The target was a DUF4287 domain-containing protein from the Bacteroidota/Chlorobiota group.

Target sequence: MSFQAYLDNIKAKTGKTPEDFQKLAEAKGLLEKGALKPTTKAGDIVQWLKEDFELGHGHAMAIYAWFKGKRE

Starting antibody Fv, with VH and VL each numbered sequentially: VH: QVQLVQSGAEVKKPGASVKVSCKASGYTFTSYAIHWVRQAPGQGLEWMGNIWPGINYINYAEKFKNRVTMTRDTSISTAYMELSRLRSDDTAVYYCARWDKNLGLDYWGQGTLVTVSS VL: DIVMTQSPLSLPVTPGEPASISCRSSQNLANLFGKIYLEWYLQKPGQSPQLLIYKVSNRFSGVPDRFSGSGSGTDFTLKISRVEAEDVGVYYCFQNDYPDNTFGQGTKVEIK

This is the structural model for those sequences.
């Protein structure tokens, strides 16, 4: 499964793009100016996405990777 | 019967590259990260980076990021670590280990000795 | 980067006596949900490392109950209630919930 396929499946399930999650993460204080804060742990992102959007661990990691700069 | 089997020992000259393989079996390869950890003779464990094979997402330790490449081939459930521009202080045993989200590094390969001699 | 500092680095022990190993992180390891991804590994002579403790205090399958982990925030401890000859080796703490993952320097436990 490609990285884009993970993102497509996330949009199909949640109705949200990585950019939508970025806005939500910024509102929660996890990102600053579009980047992870130095204090933000992978577990902060992954657990938030699992609890609030019911994403599996692999899909949550895809959003985390996008926050870290992965685009393709 | 999770198993990680690494490629055999290698002897290299300074300036060369080495590519170590780690073949996984007994589990779904794309569902777990693979970490690379090395240990110089008489020294502690040193984290080099990891790869998430399902999304092909790689994190390199800062110390190695300019010399290491981590790749995988999902069709044969194999991860690779390539270290370039070798120096004598790269002489070490190189381990791969599987990361389980609930446990940590629960299965380790047998290690691959890389000797860099001038 | 997060620095993991172990003490002592060398721990000679008489068989049957307790042993205690400290691991301190340069930053609080608790995430926003209170979870801490702090693990302990043992490397016996001539072997690959093996997982002992995960999430601070949980014993991995097959690990004897004489091993226990504890701690929070920045300070973590591995205890062996009665050291046995098979417990010799180097013990490492490891954090894996930051962008970079970090081992402590190791604590060599040996029979004196």

All structures and effects reported here came from computational prediction, not from measurement.

Round 1 tried VH Y57R in CDR-H2, and binding was predicted to be far poorer. VH Tyr57 had rested against target Met61, Tyr64, Ala65, Lys68 and Lys70, whereas the arginine variant could not be placed reliably. Losing the ring and bringing a positive charge near two lysines may both have hurt.

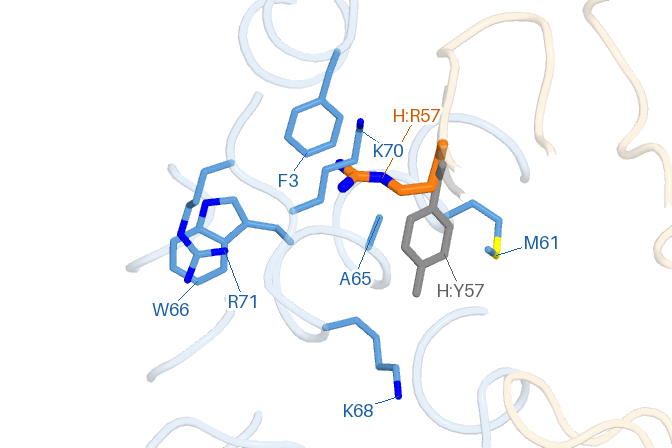
VH Y57R overlaid on the earlier pose near target Met61, Lys68 and Lys70, with the old side chain gray, the new one orange and target residues blue. Here and below, any dashes link polar atoms that lie close in one sampled model; the discussion ignores those that don't recur across predictions.

In round 2, VH Y57M with VL L29Y appeared, per the model, to compromise binding severely. Methionine removed the same ring, while tyrosine added bulk in CDR-L1, where VL Leu29 had only grazed target Lys41. No dependable pose emerged, and the two effects could not be separated.

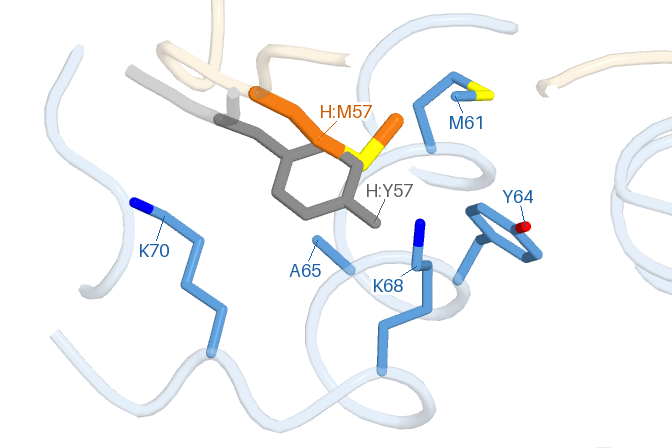
VH Y57M with target Met61, Tyr64, Ala65, Lys68 and Lys70.

The round 3 mutant carried VH W99Y, VL L32F and VL D97E; predicted binding was greatly diminished. VH Trp99 had lain against target His57, and VL Leu32 against target Leu30 and Asp44. VL Asp97 had touched target Lys41 and hydrogen-bonded to the backbone of Ala42 and Gly43. Each mutation kept the chemical class but changed the size, so fit may have suffered, though there was no trustworthy pose to check.

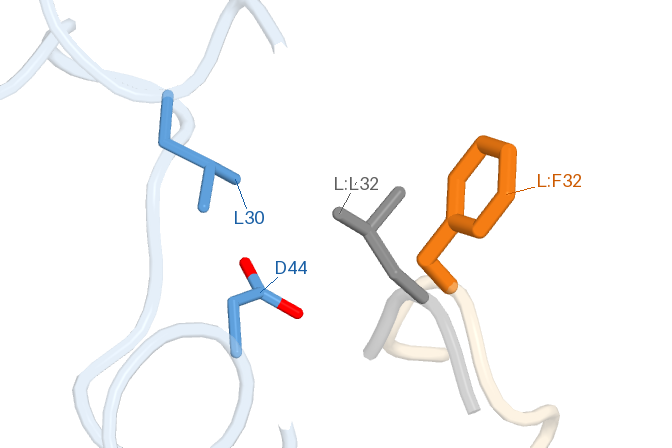
VL L32F superimposed on the earlier pose beside target Leu30 and Asp44.

Under VL L29D, N31H and K35H in round 4, modelled binding was far worse. The original CDR-L1 residues had only brushed the target, around Lys41, Gly43, Asp44 and Gln47. Such faint contacts did not explain why the variant lacked a convincing pose; a change in loop shape was one possibility.

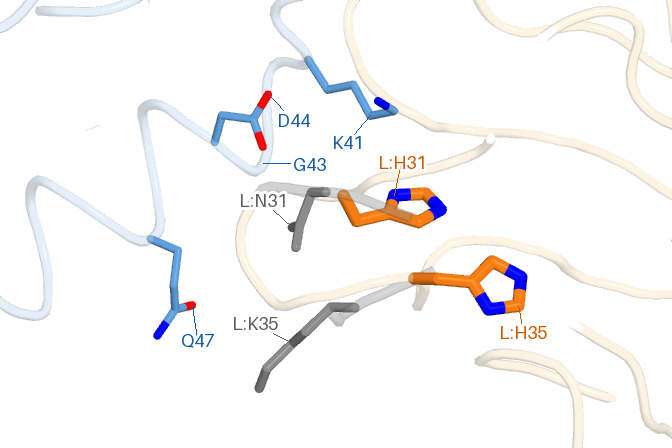
VL N31H and K35H laid over the earlier pose near target Lys41, Gly43, Asp44 and Gln47.

After VH Y57H in round 5, the binder showed a large loss in predicted affinity relative to the current lead, still the starting design. Its placement was again uncertain. Histidine kept a ring, but a smaller, more polar one that probably suited the surface around target Met61, Tyr64 and Ala65 poorly.

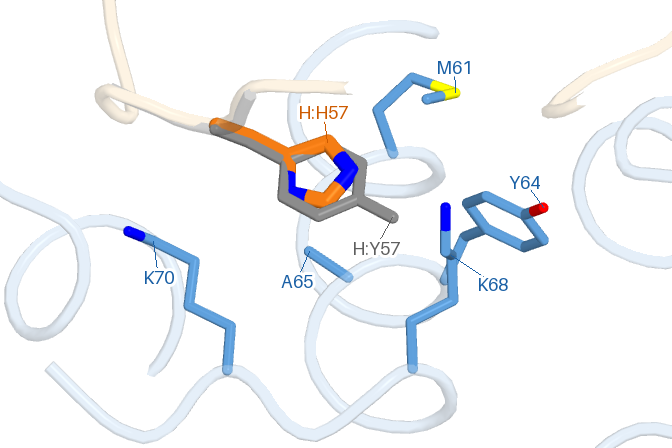
VH Y57H among target Met61, Tyr64, Ala65, Lys68 and Lys70.

With VL F33Y and K35E made in round 6, binding was expected to be better. VL Tyr33 met target Asp44, Gln47, Trp48 and Glu51 just as phenylalanine had, and VL Glu35, like the lysine, barely reached target Gln47. The contacts therefore did not account for the gain, and neither mutation could be credited alone. Both were carried into the current lead.

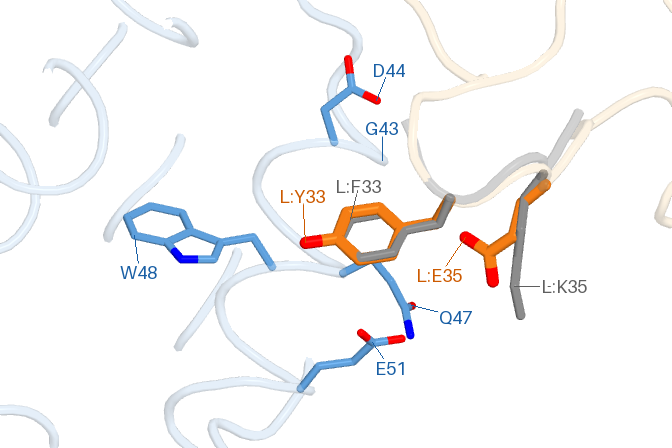
VL F33Y and K35E with target Asp44, Gln47, Trp48 and Glu51.

In round 7, VL P99D in CDR-L3 appeared to boost computed binding greatly. Proline had only skimmed target Tyr64 and Lys68. Aspartate packed against and hydrogen-bonded to the tyrosine and formed a salt bridge with the lysine, suggesting that a short carboxylate suited this pair.

Elsewhere, VL Asn31 gained a hydrogen bond to target Gln47, and VL Asp97 engaged target Ala42 more closely. VH Trp52 and Trp99 lost their packing against target His57, and VL Ala30 its backbone hydrogen bond to target Lys41. This variant became the current lead.

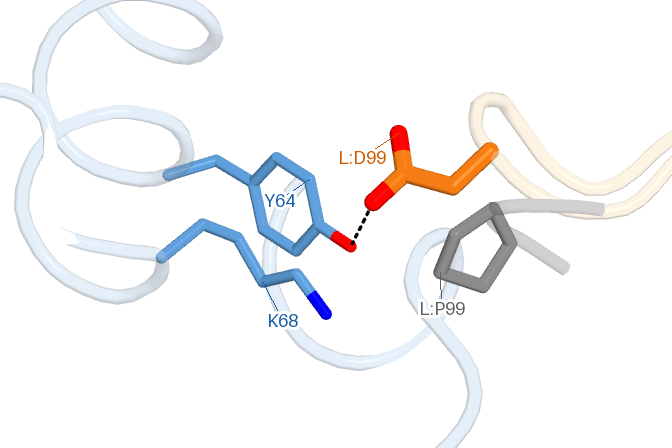
VL P99D beside target Tyr64 and Lys68.

The round 8 mutant combined VL E35K and D99F; predicted binding was sharply diminished. The restored VL Lys35 hardly touched target Gln47. VL Phe99 lay against target Ala42, Met61 and Tyr64 but gave up the hydrogen bond and salt bridge. Nonpolar packing was apparently a poor substitute, although the reversion may also have contributed.

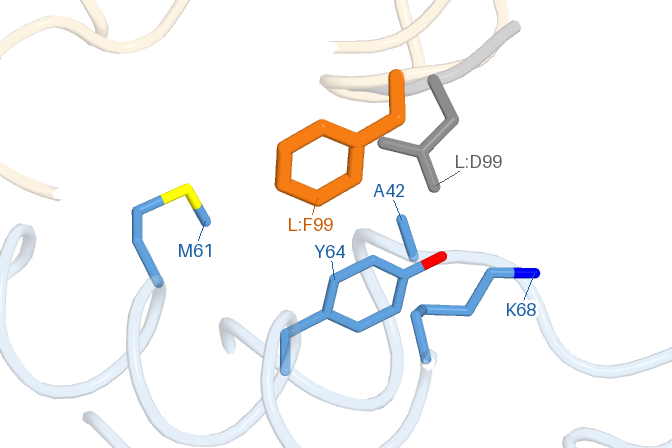
VL D99F with target Ala42, Met61, Tyr64 and Lys68.

Under VL N31Q, Y33Q and D97T in round 9, computed binding was much worse. VL Gln31 lost the hydrogen bond to target Gln47, and VL Gln33 lost the ring's packing against target Gln47, Trp48 and Glu51. VL Thr97 no longer hydrogen-bonded to the backbone of target Ala42 and Gly43. All three sites loosened, so none could be singled out.

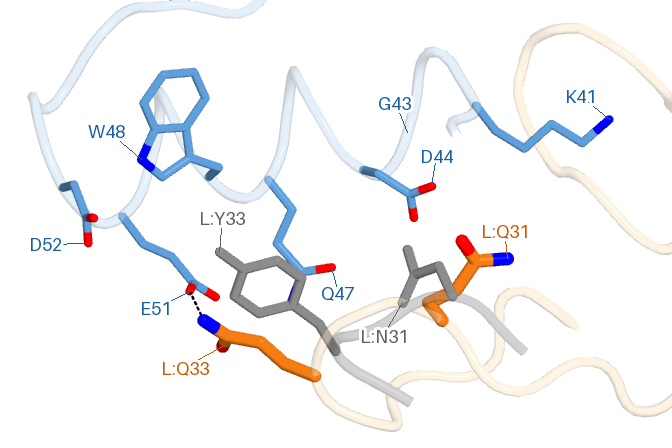
VL Y33Q and N31Q near target Asp44, Gln47, Trp48 and Glu51.

After VL Y98R in round 10, predicted affinity was about level with the current lead. By then, VL Tyr98 lay across target Ala42, Gly43, Val46, His57 and Met61. Arginine kept the packing against Ala42, Val46 and Met61 and hydrogen-bonded to His57, so its long aliphatic stem and polar tip plausibly stood in for the ring. The mutation was not retained.

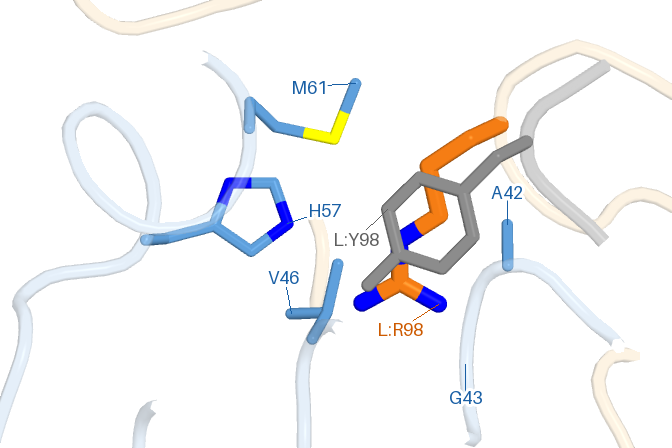
VL Y98R among target Ala42, Gly43, Val46, His57 and Met61.

With VH Y57E and VL L32K made in round 11, binding was expected to be poorer. VH Glu57 formed a salt bridge with target Lys68 but no longer reached Met61 or Tyr64. VL Lys32 kept leucine's contacts with target Asp44 and added one with Leu30, while the hydrogen bond from VL Asn31 to target Gln47 disappeared. The new charge pair seemingly did not repay these losses.

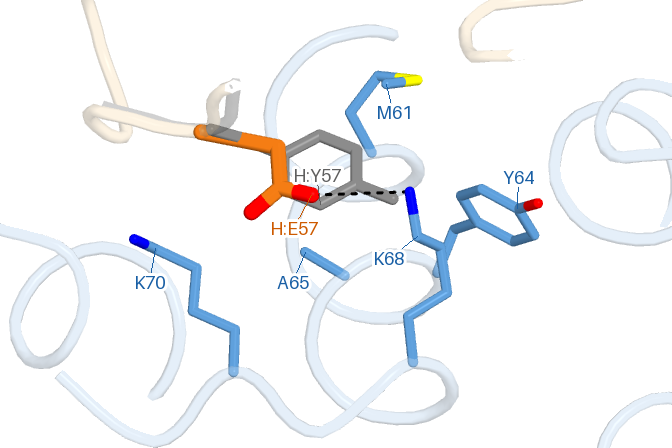
VH Y57E with target Met61, Tyr64, Ala65, Lys68 and Lys70.

In round 12, VH Y57W appeared roughly neutral in the prediction. Tryptophan covered the same target residues as tyrosine, although VH Ile55 lost contact with target Met61. This supported a preference for a large, mostly nonpolar ring, with no evident reward for further bulk. The current lead kept its tyrosine.

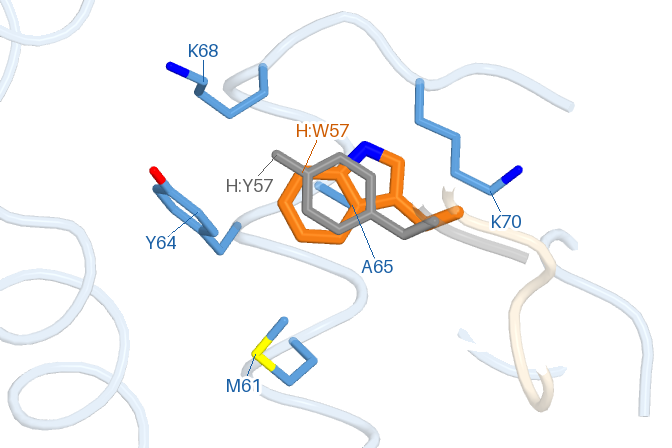
VH Y57W against target Met61, Tyr64, Ala65, Lys68 and Lys70.

The round 13 mutant was VH W52K in CDR-H2; modelled binding was diminished. Lysine still touched target Met61, but VH Ile55 and Tyr57 both stopped doing so, and VL Asn31 lost its hydrogen bond to target Gln47. The tryptophan may have braced its loop neighbours in a way that a flexible, charged chain could not.

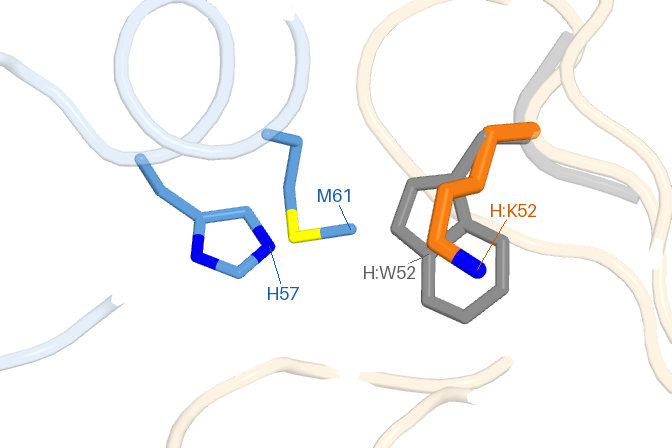
VH W52K beside target His57 and Met61.

Under VH W52Y, Y57F and K101P in round 14, predicted binding was better. Each residue kept its predecessor's target partners: Met61 for VH Tyr52, the patch from Met61 to Lys70 for VH Phe57, and His57 for VH Pro101. The only addition was VL Glu35 settling against target Gln47, so contacts explained little. Proline may have stiffened CDR-H3, but no mutation was tested alone. All three entered the current lead.

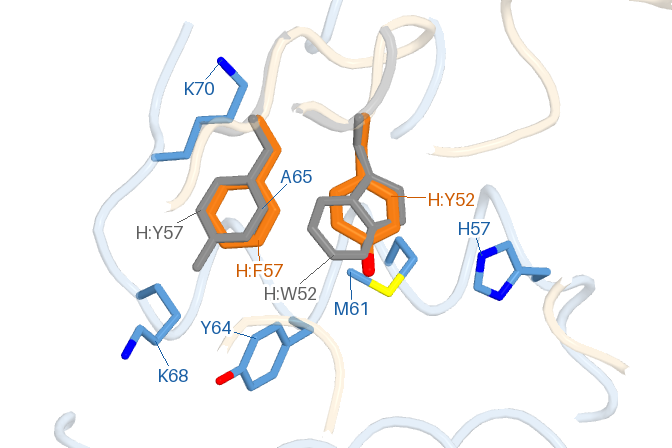
VH Y57F and W52Y with target His57, Met61, Tyr64, Ala65, Lys68 and Lys70.

After VL Y33T and Y37N in round 15, computed affinity was near parity with the current lead. VL Thr33 kept contact with target Glu51 but not Gln47 or Trp48, and VL Asn37 made no lasting contact where tyrosine had grazed target Gln47. That glutamine lost its contacts with VL Asn31 and Glu35 but gained a hydrogen bond from VL Tyr98, perhaps in compensation. Neither mutation was kept.

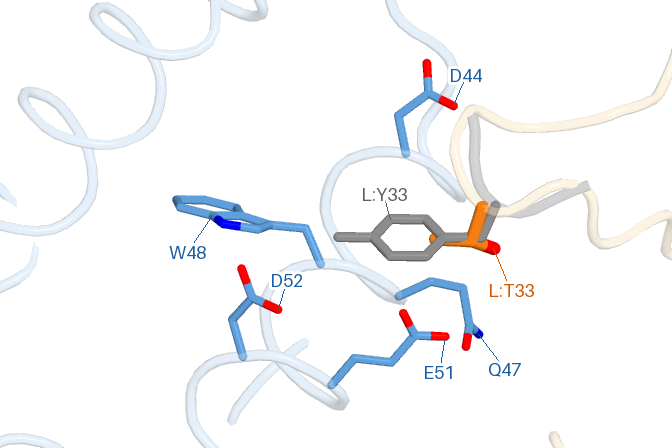
VL Y33T near target Asp44, Gln47, Trp48 and Glu51.

The best design overall was that of round 14, predicted to bind far better than the start. It carried VH W52Y, Y57F and K101P with VL F33Y, K35E and P99D.

Final sequence: VH: QVQLVQSGAEVKKPGASVKVSCKASGYTFTSYAIHWVRQAPGQGLEWMGNIYPGINFINYAEKFKNRVTMTRDTSISTAYMELSRLRSDDTAVYYCARWDPNLGLDYWGQGTLVTVSS VL: DIVMTQSPLSLPVTPGEPASISCRSSQNLANLYGEIYLEWYLQKPGQSPQLLIYKVSNRFSGVPDRFSGSGSGTDFTLKISRVEAEDVGVYYCFQNDYDDNTFGQGTKVEIK

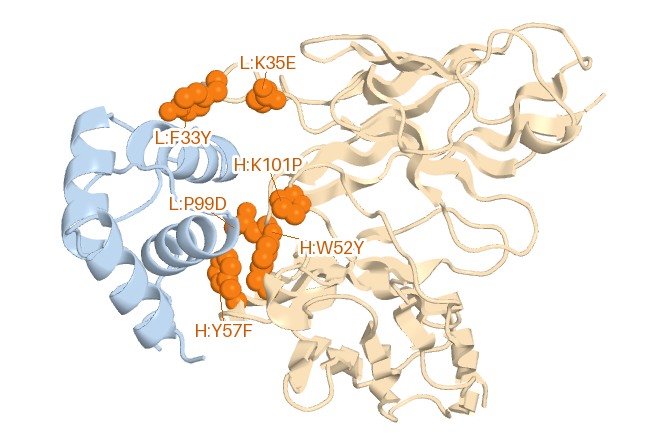
The final complex, with the target pale blue, the binder pale orange and side chains that differ from the start as orange spheres.

The predictions favored a binder whose CDR-H2 covered the surface around target Met61, Tyr64 and Ala65. That meant tyrosine, phenylalanine or tryptophan at VH 57 and an aromatic residue at VH 52, alongside the unchanged VH Ile55. In CDR-L3 they favored aspartate at VL 99, facing target Tyr64 and Lys68, which gave the clearest gain from a single mutation. Every lead also kept VL Asp97 at the backbone of target Ala42 and Gly43, and VL Asn31 in CDR-L1, though both were varied only in combination.

There was more latitude at VL 98, where tyrosine or arginine served, and at VL 33, where tyrosine covered target Gln47, Trp48 and Glu51 but threonine was tolerated alongside VL Y37N. The predictions argued against charged or smaller polar side chains at VH 57, lysine at VH 52 and, less certainly, trading the VL 99 carboxylate for a hydrophobic ring.